Reading a greasy patch with charged edges: a nanobody against a HigA antitoxin

How does a small protein hold a surface that is oily in the middle and charged at its rim? An oily patch rewards side chains that bury well, but it offers few partners for polar groups, and a charge left without a partner there is costly. The target is a HigA family addiction module antitoxin from Rosenbergiella epipactidis. The binder is a nanobody, a single antibody domain that grips mainly through its loops. Everything here, structures and outcomes alike, comes from computation and not from laboratory measurement.

Target sequence: MSVMRNTPHPGRYIEEERAYLDISVQELANALGVPTIEITQLIEERISLTPDMARRLANVIGSTPEMWMRLNHSHRSKRT

Starting nanobody: QVQLVESGGGSVQAGGSLRLSCAASGKTVSDLNWGWFRQAPGKEREGVAALLPVINKGYYADSVKGRFTVSLDNAKNTVYLQMNSLKPEDTALYYCAAQSGTTRALFNTDAYDYWGQGTQVTVSA

The two are predicted to dock like this:
Amino acid sequence: MSVMRNTPHPGRYIEEERAYLDISVQELANALGVPTIEITQLIEERISLTPDMARRLANVIGSTPEMWMRLNHSHRSKRT
Amino acid sequence: QVQLVESGGGSVQAGGSLRLSCAASGKTVSDLNWGWFRQAPGKEREGVAALLPVINKGYYADSVKGRFTVSLDNAKNTVYLQMNSLKPEDTALYYCAAQSGTTRALFNTDAYDYWGQGTQVTVSA
Repeated sequence: MSVMRNTPHPGRYIEEERAYLDISVQELANALGVPTIEITQLIEERISLTPDMARRLANVIGSTPEMWMRLNHSHRSKRT
Repeated sequence: QVQLVESGGGSVQAGGSLRLSCAASGKTVSDLNWGWFRQAPGKEREGVAALLPVINKGYYADSVKGRFTVSLDNAKNTVYLQMNSLKPEDTALYYCAAQSGTTRALFNTDAYDYWGQGTQVTVSA
């Protein structure tokens, strides 16, 4: 059973932090060590977050890789 | 365990410059987020500057923008606060502080896990 929630995609949180830090998408991508297009696609909610990106986000923005991945599975968890 | 030791304080006339150092041990300076705080007699400790090494960006309180600059030196495992155009109101005990894992609350003392003992800066008119 899927449970639908209005939980924001991790891209929303990424964009909020980028704005708080007053840096460009390119500056954020450089700090994360990834191509700018990957950040743009996450912010535009076109792709899902990978475990590697979750670790990078935790290192640069904060929180934990586990929390970032939880946001990615946002509407429900079938994990046991 | 992380230990922080400030140095470089002293007395200077208004308009002068000082460079504060924060030597860190126990962790690499680029793995932490940094704050410089100051406390004048009778006042609460206030944030002055912050440094997020992974994005290589410094943040400053309005009262010091354009006069103070934060930086780090990985080889010496040291964080710096360059203070230019000093004013008598900059007189205070200056502390470096470090935190892990958060980019918010940069000037909130409660967000910082590690603190130095402080170094005195006195600016005479």

Residues are numbered sequentially along each chain. On the target, the site combines nonpolar L21, I23, L28, A31, V60 and I61 with acidic E17, D22 and E27, while N59, G62 and S63 add polar or backbone surface. On the binder, the replacements fall in two loops, CDR2 (residues 54 to 59 here) and CDR3 (101 to 108). The starting nanobody has no reliably predicted placement on the target, so its contacts can't be described. Each round is compared with the best design so far.

What happens when V54F in CDR2 and T103W in CDR3 each bring in a large aromatic ring?

Prediction: the pair is expected to reduce affinity, and the starting design stays the best so far. Neither design has a dependable pose, so no contact explains the result. Aromatic bulk alone doesn't appear to be enough.

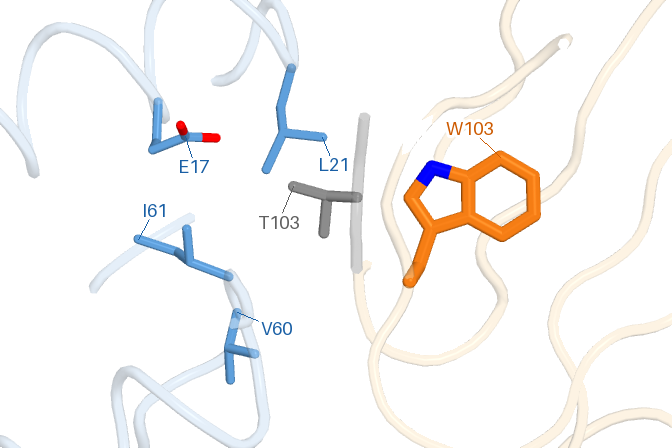
T103W, with target residues E17, L21, V60 and I61; the old side chain is gray, the new one orange and the target blue. Dashes in these pictures mark polar contacts in a single prediction; a bond that most other predictions lack is treated as absent in the text.

Can CDR2 take a positive charge through Y59R while CDR3 trades an oily side chain for a small polar one through L106S?

Prediction: affinity falls, and the starting design is kept. The placement is still uncertain before and after, so the two replacements can't be separated or tied to contacts.

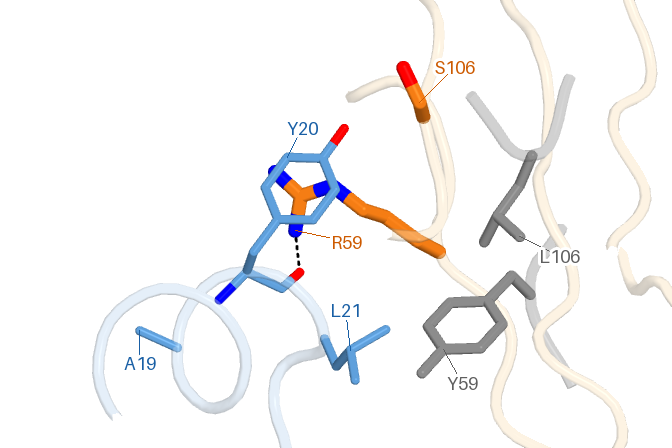
Y59R and L106S, with target residues A19, Y20 and L21.

What if two neighboring CDR2 side chains change while staying nonpolar, V54I and I55F?

Prediction: affinity rises, and this pair becomes the best design so far. A confident placement now appears. I54 packs against the target's A31, and F55 lies against L21, I23 and A31. A larger nonpolar surface and an aromatic ring plausibly suit this oily patch, though the pair was tested only together.

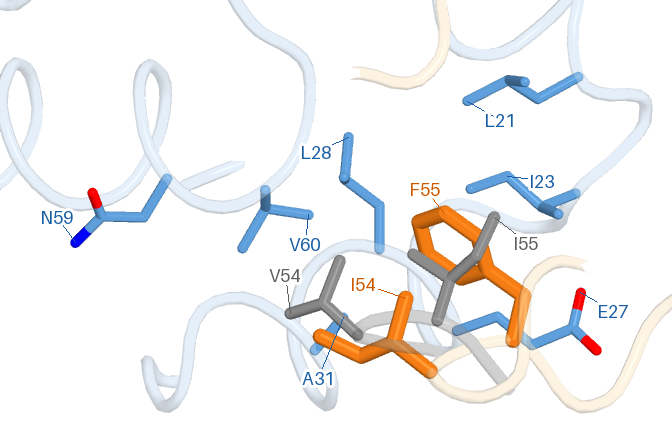
V54I and I55F, with target residues L21, I23, E27, L28, A31, N59 and V60.

In CDR3, how does the design respond to T102G, which removes a side chain, and R104M, which swaps a charge for a flexible nonpolar chain?

Prediction: the pair is expected to enhance affinity, and both replacements carry forward. R104 had a salt bridge with the target's E17; M104 gives that up and packs on I61 instead. Residue 102 makes only light contact either way, now reaching V60 as well as I61 and G62. The unchanged T103 gains a backbone-to-backbone hydrogen bond with I61. Nonpolar contact may repay the lost charge pair here, but the two effects aren't isolated.

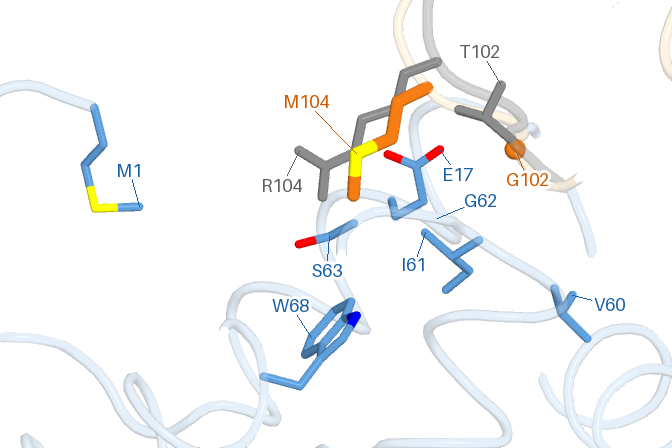
T102G and R104M, with target residues M1, E17, V60, I61, G62, S63 and W68.

Back in CDR2, what do I54F, a bulkier nonpolar group, and K57N, a loss of positive charge, do together?

Prediction: affinity falls by a large margin, and the best design so far is unchanged. I54 had packed on A31, while K57 had packed on D22 and formed a salt bridge with it. The new version has no confident placement. Asparagine can't replace lysine's charge opposite acidic D22, which may contribute, but the larger ring at 54 could matter too.

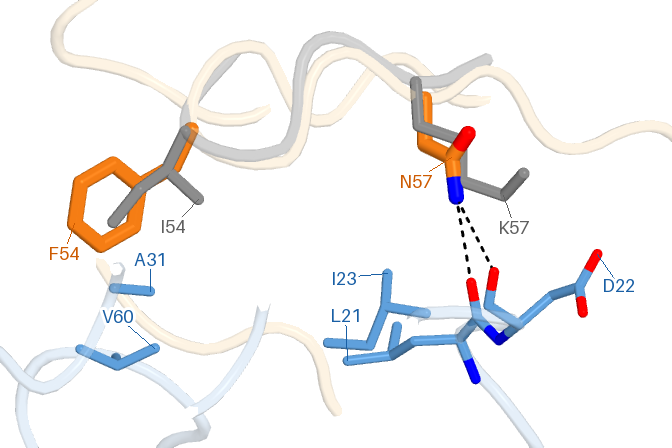
I54F and K57N, with target residues L21, D22, I23, A31 and V60.

Could the aromatic ring move from one loop to the other, with F55M in CDR2 and L106F in CDR3?

Prediction: this exchange is expected to reduce affinity, so F55 and L106 stay. The binder settles in a different pose. Position 55 leaves I23 and A31 for Y13, S63 and W68. Position 106 had a backbone hydrogen bond to Y20 and packed on that residue; its backbone now bonds to E16, and F106 packs on E16, E17 and Y20. With the whole pose changed, neither replacement can be singled out.

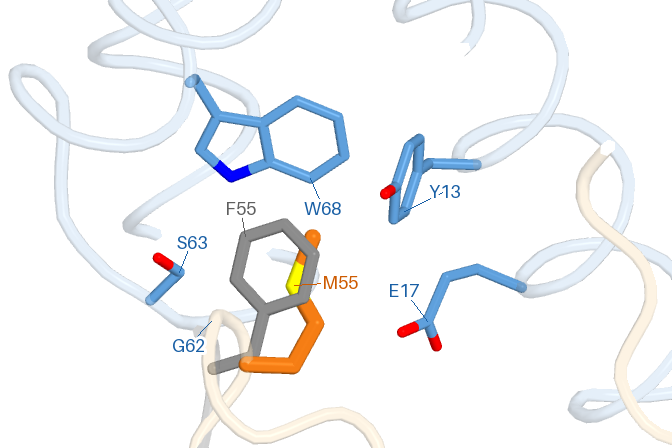
F55M, with the old binder laid onto the new pose and target residues Y13, E17, G62, S63 and W68.

What follows in CDR3 when T103V removes a hydroxyl and N108G removes a side chain?

Prediction: affinity rises, and both replacements join the best design so far. On contacts alone this is surprising. T103 had hydrogen bonds to E17 and to the backbone of I61, a further backbone pairing with I61, and packing on L21. V103 only grazes E17, I61 and G62. Residue 108 has no steady target contact in either version. Elsewhere, F55 adds V60, G102 gains a backbone pairing with N59, and M104 adds G62. Those gains may offset the losses, but which replacement brings them is unknown.

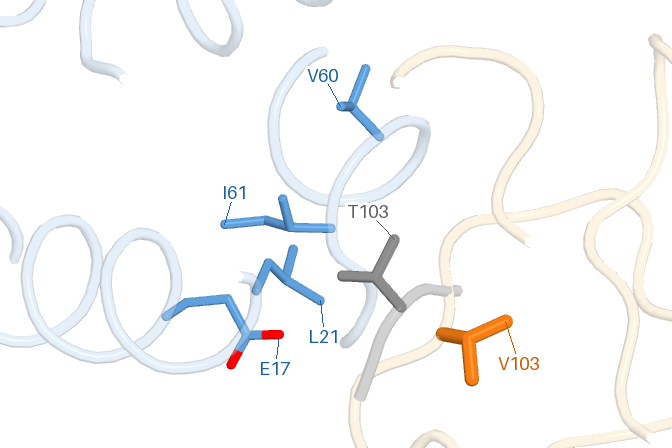
T103V, with target residues E17, L21, V60 and I61.

Does the neighboring pair in CDR3 tolerate V103T, which restores the hydroxyl, along with M104V, a shorter nonpolar side chain?

Prediction: affinity falls, and V103 and M104 remain. M104 had packed on G62 and S63; V104 makes only slight contact with E17, Y20 and I61. T103 lightly touches G62 and S63. F55 gains L28, but G102 loses its backbone pairing with N59. Valine's smaller size may leave the 104 contact thin.

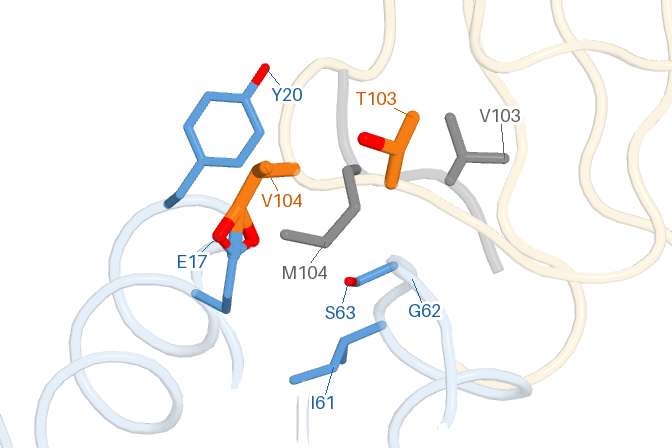
V103T and M104V, with target residues E17, Y20, I61, G62 and S63.

What if Y59Q removes an aromatic ring from CDR2 while L106Y adds one to CDR3?

Prediction: affinity falls steeply, and the best design so far stands. Yet Q59 keeps both of Y59's contacts, a hydrogen bond to the backbone of L21 and packing on that residue. Y106 still packs on Y20 and L21, though its side chain, rather than its backbone, now bonds to Y20's backbone. There are even new contacts from I54, K57 and V103, against the loss of the G102 pairing with N59. The contacts don't account for so large a drop.

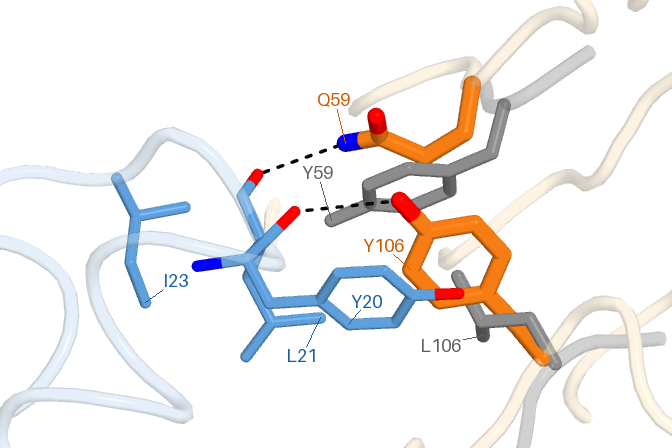
Y59Q and L106Y, with target residues Y20, L21 and I23.

With acidic E17 close by, how do two positive charges fare in CDR3, V103R and M104K?

Prediction: the charged pair is expected to reduce affinity, and it isn't carried forward. R103 only brushes G62, and K104 packs on I61 instead of G62 and S63. Neither forms a salt bridge with E17. I54 gains V60, while G102 again loses N59. Charges without an acidic partner at a largely nonpolar surface are a plausible cost.

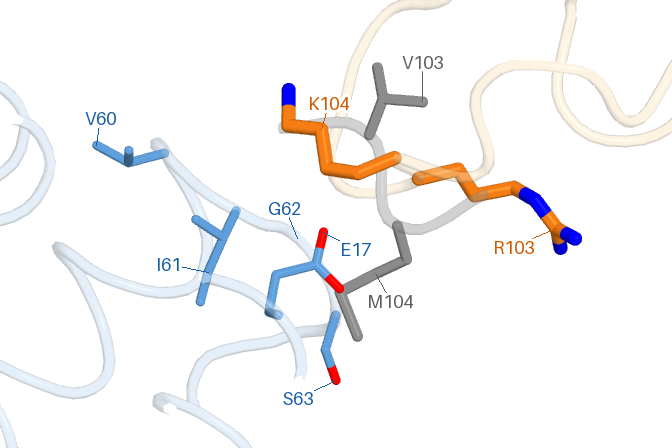
V103R and M104K, with target residues E17, V60, I61, G62 and S63.

Can CDR3 accept G102P, a rigid ring in place of no side chain, together with V103T?

Prediction: affinity falls, and G102 and V103 are retained. P102 does gain packing on V60, I61 and G62, but the backbone pairing with N59 disappears. T103 has no steady contact, L106 loses its backbone bond to Y20, and M104 exchanges S63 for E17. The added packing may not repay the lost hydrogen bonds, though the threonine could share the blame.

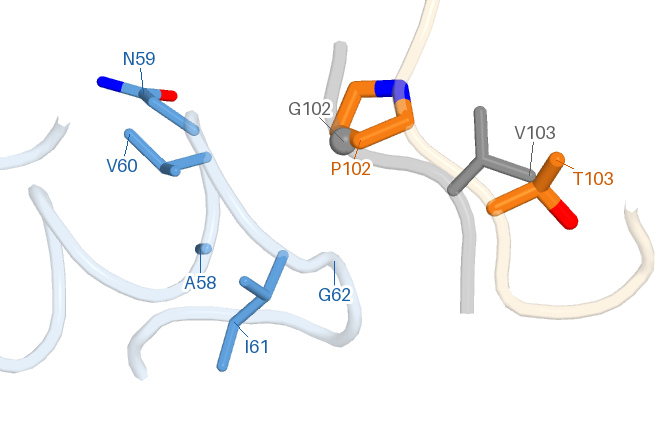
G102P and V103T, with target residues A58, N59, V60, I61 and G62.

How much do I54V, a slight trim in CDR2, and M104H, a more polar side chain in CDR3, change?

Prediction: together they are expected to reduce affinity, so I54 and M104 stay. V54 still packs on A31. H104 keeps G62 and S63 and adds a hydrogen bond to the backbone of S63, while F55 gains L28. The contacts look no poorer, so they don't explain the fall.

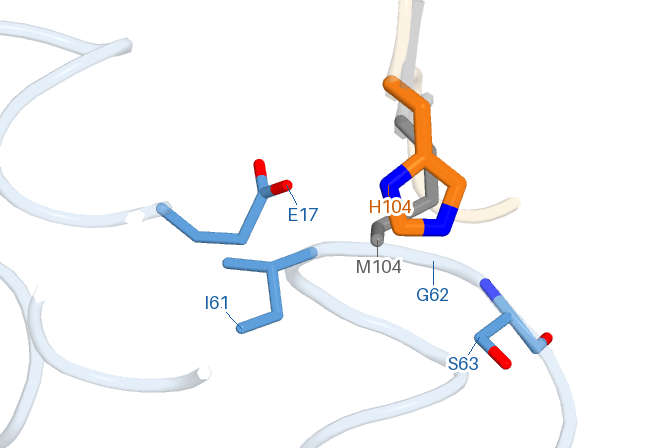
M104H, with target residues E17, I61, G62 and S63.

What do G101H, an added ring, and A105E, an added negative charge, do at two lightly engaged CDR3 positions?

Prediction: affinity rises, and both replacements enter the best design so far. Their own contacts stay slight: H101 touches A58 as well as N59, and E105 still only grazes Y20. Meanwhile F55 gains L28 and M104 gains E17. Any benefit may be indirect, and the pair gives no way to divide it.

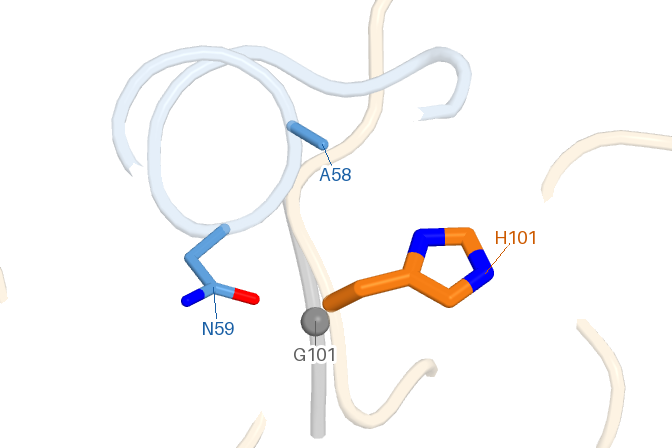
G101H, with target residues A58 and N59.

What happens in CDR3 when V103T is combined with L106R, a long charged chain in place of an oily one?

Prediction: affinity falls sharply, and the best design so far is unchanged. R106 hydrogen-bonds to Y20 and packs on it, but L106's backbone bond to Y20 and its packing on L21 are gone. T103 has no steady contact. F55 trades L28 for L21, I54 gains V60, G102 loses A58 and M104 loses G62. A charge beside nonpolar L21 is a likely burden, although V103T changed too.

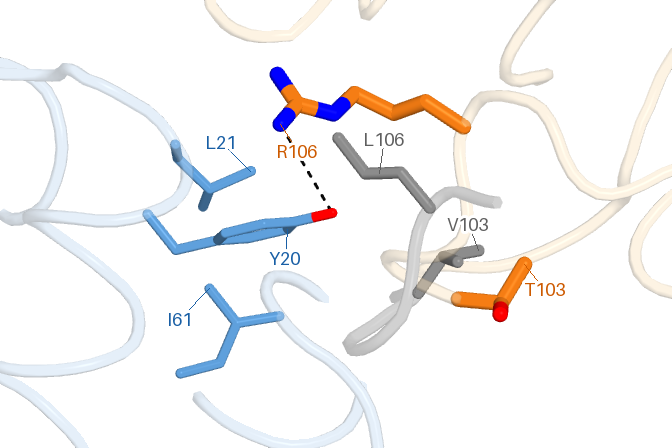
V103T and L106R, with target residues Y20, L21 and I61.

Can F55M in CDR2 be paired with G102R in CDR3, which places a positive charge near E17?

Prediction: the pair is expected to reduce affinity strongly, and F55 and G102 are kept. R102 does form a salt bridge with E17 and packs on V60, I61 and G62, but the backbone pairing with A58 and N59 is lost. M55 holds I23 and A31 while dropping L28 and V60. K57 gains I23, and M104 swaps S63 for I61. One new charge pair evidently doesn't offset the rest in the model, whichever replacement costs more.

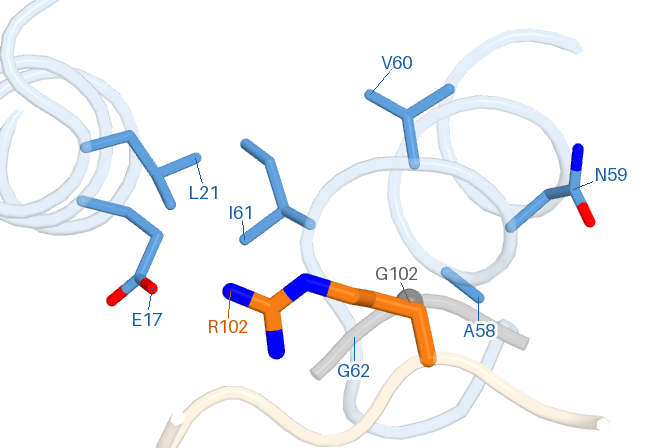
G102R, with target residues E17, L21, A58, N59, V60, I61 and G62.

Are the two CDR2 rings replaceable by plain nonpolar side chains, F55L and Y59L?

Prediction: affinity falls by a wide margin, and neither leucine is adopted. F55 had packed on I23, L28, A31 and V60, while Y59 had hydrogen-bonded to the backbone of L21 and packed on it. With both leucines, no confident placement remains. Leucine is nonpolar but lacks an aromatic ring, and at 59 it also lacks the hydroxyl, so either loss might matter.

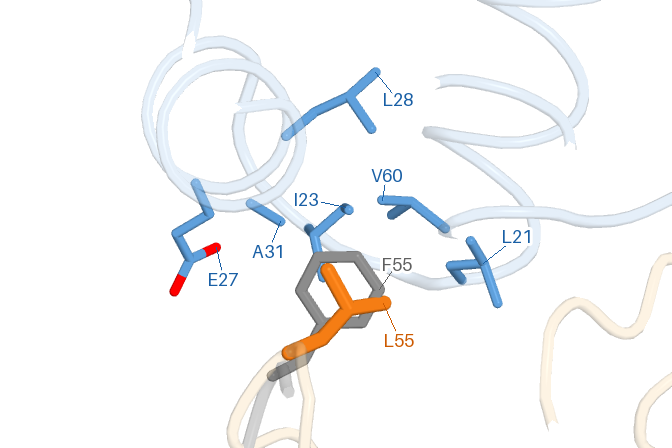
F55L, with target residues L21, I23, E27, L28, A31 and V60.

The overall best is therefore the design that gained G101H and A105E, which also carries V54I, I55F, T102G, T103V, R104M and N108G. Its predicted affinity is far above that of the starting nanobody, and its modelled interface is confident.

Final nanobody: QVQLVESGGGSVQAGGSLRLSCAASGKTVSDLNWGWFRQAPGKEREGVAALLPIFNKGYYADSVKGRFTVSLDNAKNTVYLQMNSLKPEDTALYYCAAQSHGVMELFGTDAYDYWGQGTQVTVSA

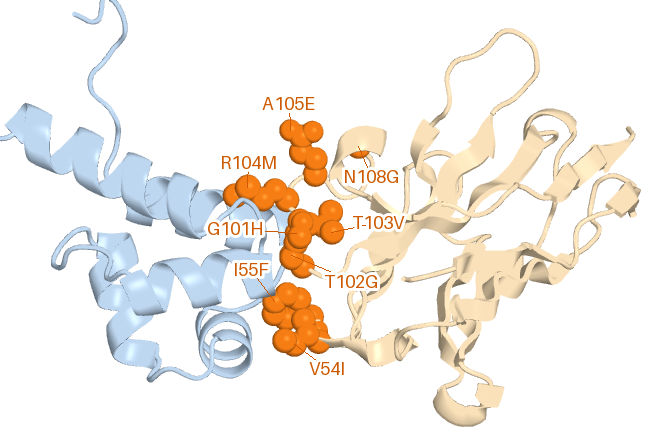
The whole final complex, with the target pale blue, the binder pale orange and the side chains that differ from the start shown as orange spheres.

What does this target want from a binder? In CDR2, the predictions favor phenylalanine at 55 to cover I23, L28, A31 and V60; methionine and leucine fared worse there, always alongside another replacement. Isoleucine at 54 suits A31 better than the phenylalanine or valine pairings tried. Lysine at 57 matches acidic D22, and tyrosine at 59 serves L21; arginine, glutamine and leucine at 59 all came with losses.

In CDR3, the predictions favor glycine at 102, where the backbone pairs with A58 and N59, over proline or arginine. Methionine at 104 reaches E17, G62 and S63, and valine, lysine and histidine did less well. Leucine at 106 covers Y20 and L21, while serine, phenylalanine, tyrosine and arginine all accompanied falls. Valine at 103 is favored despite slight contact.

What to avoid is polarity or charge that displaces these nonpolar and backbone contacts, even when it earns a new bond. Every round changed two positions, so these are preferences drawn from pairs, not proven single effects.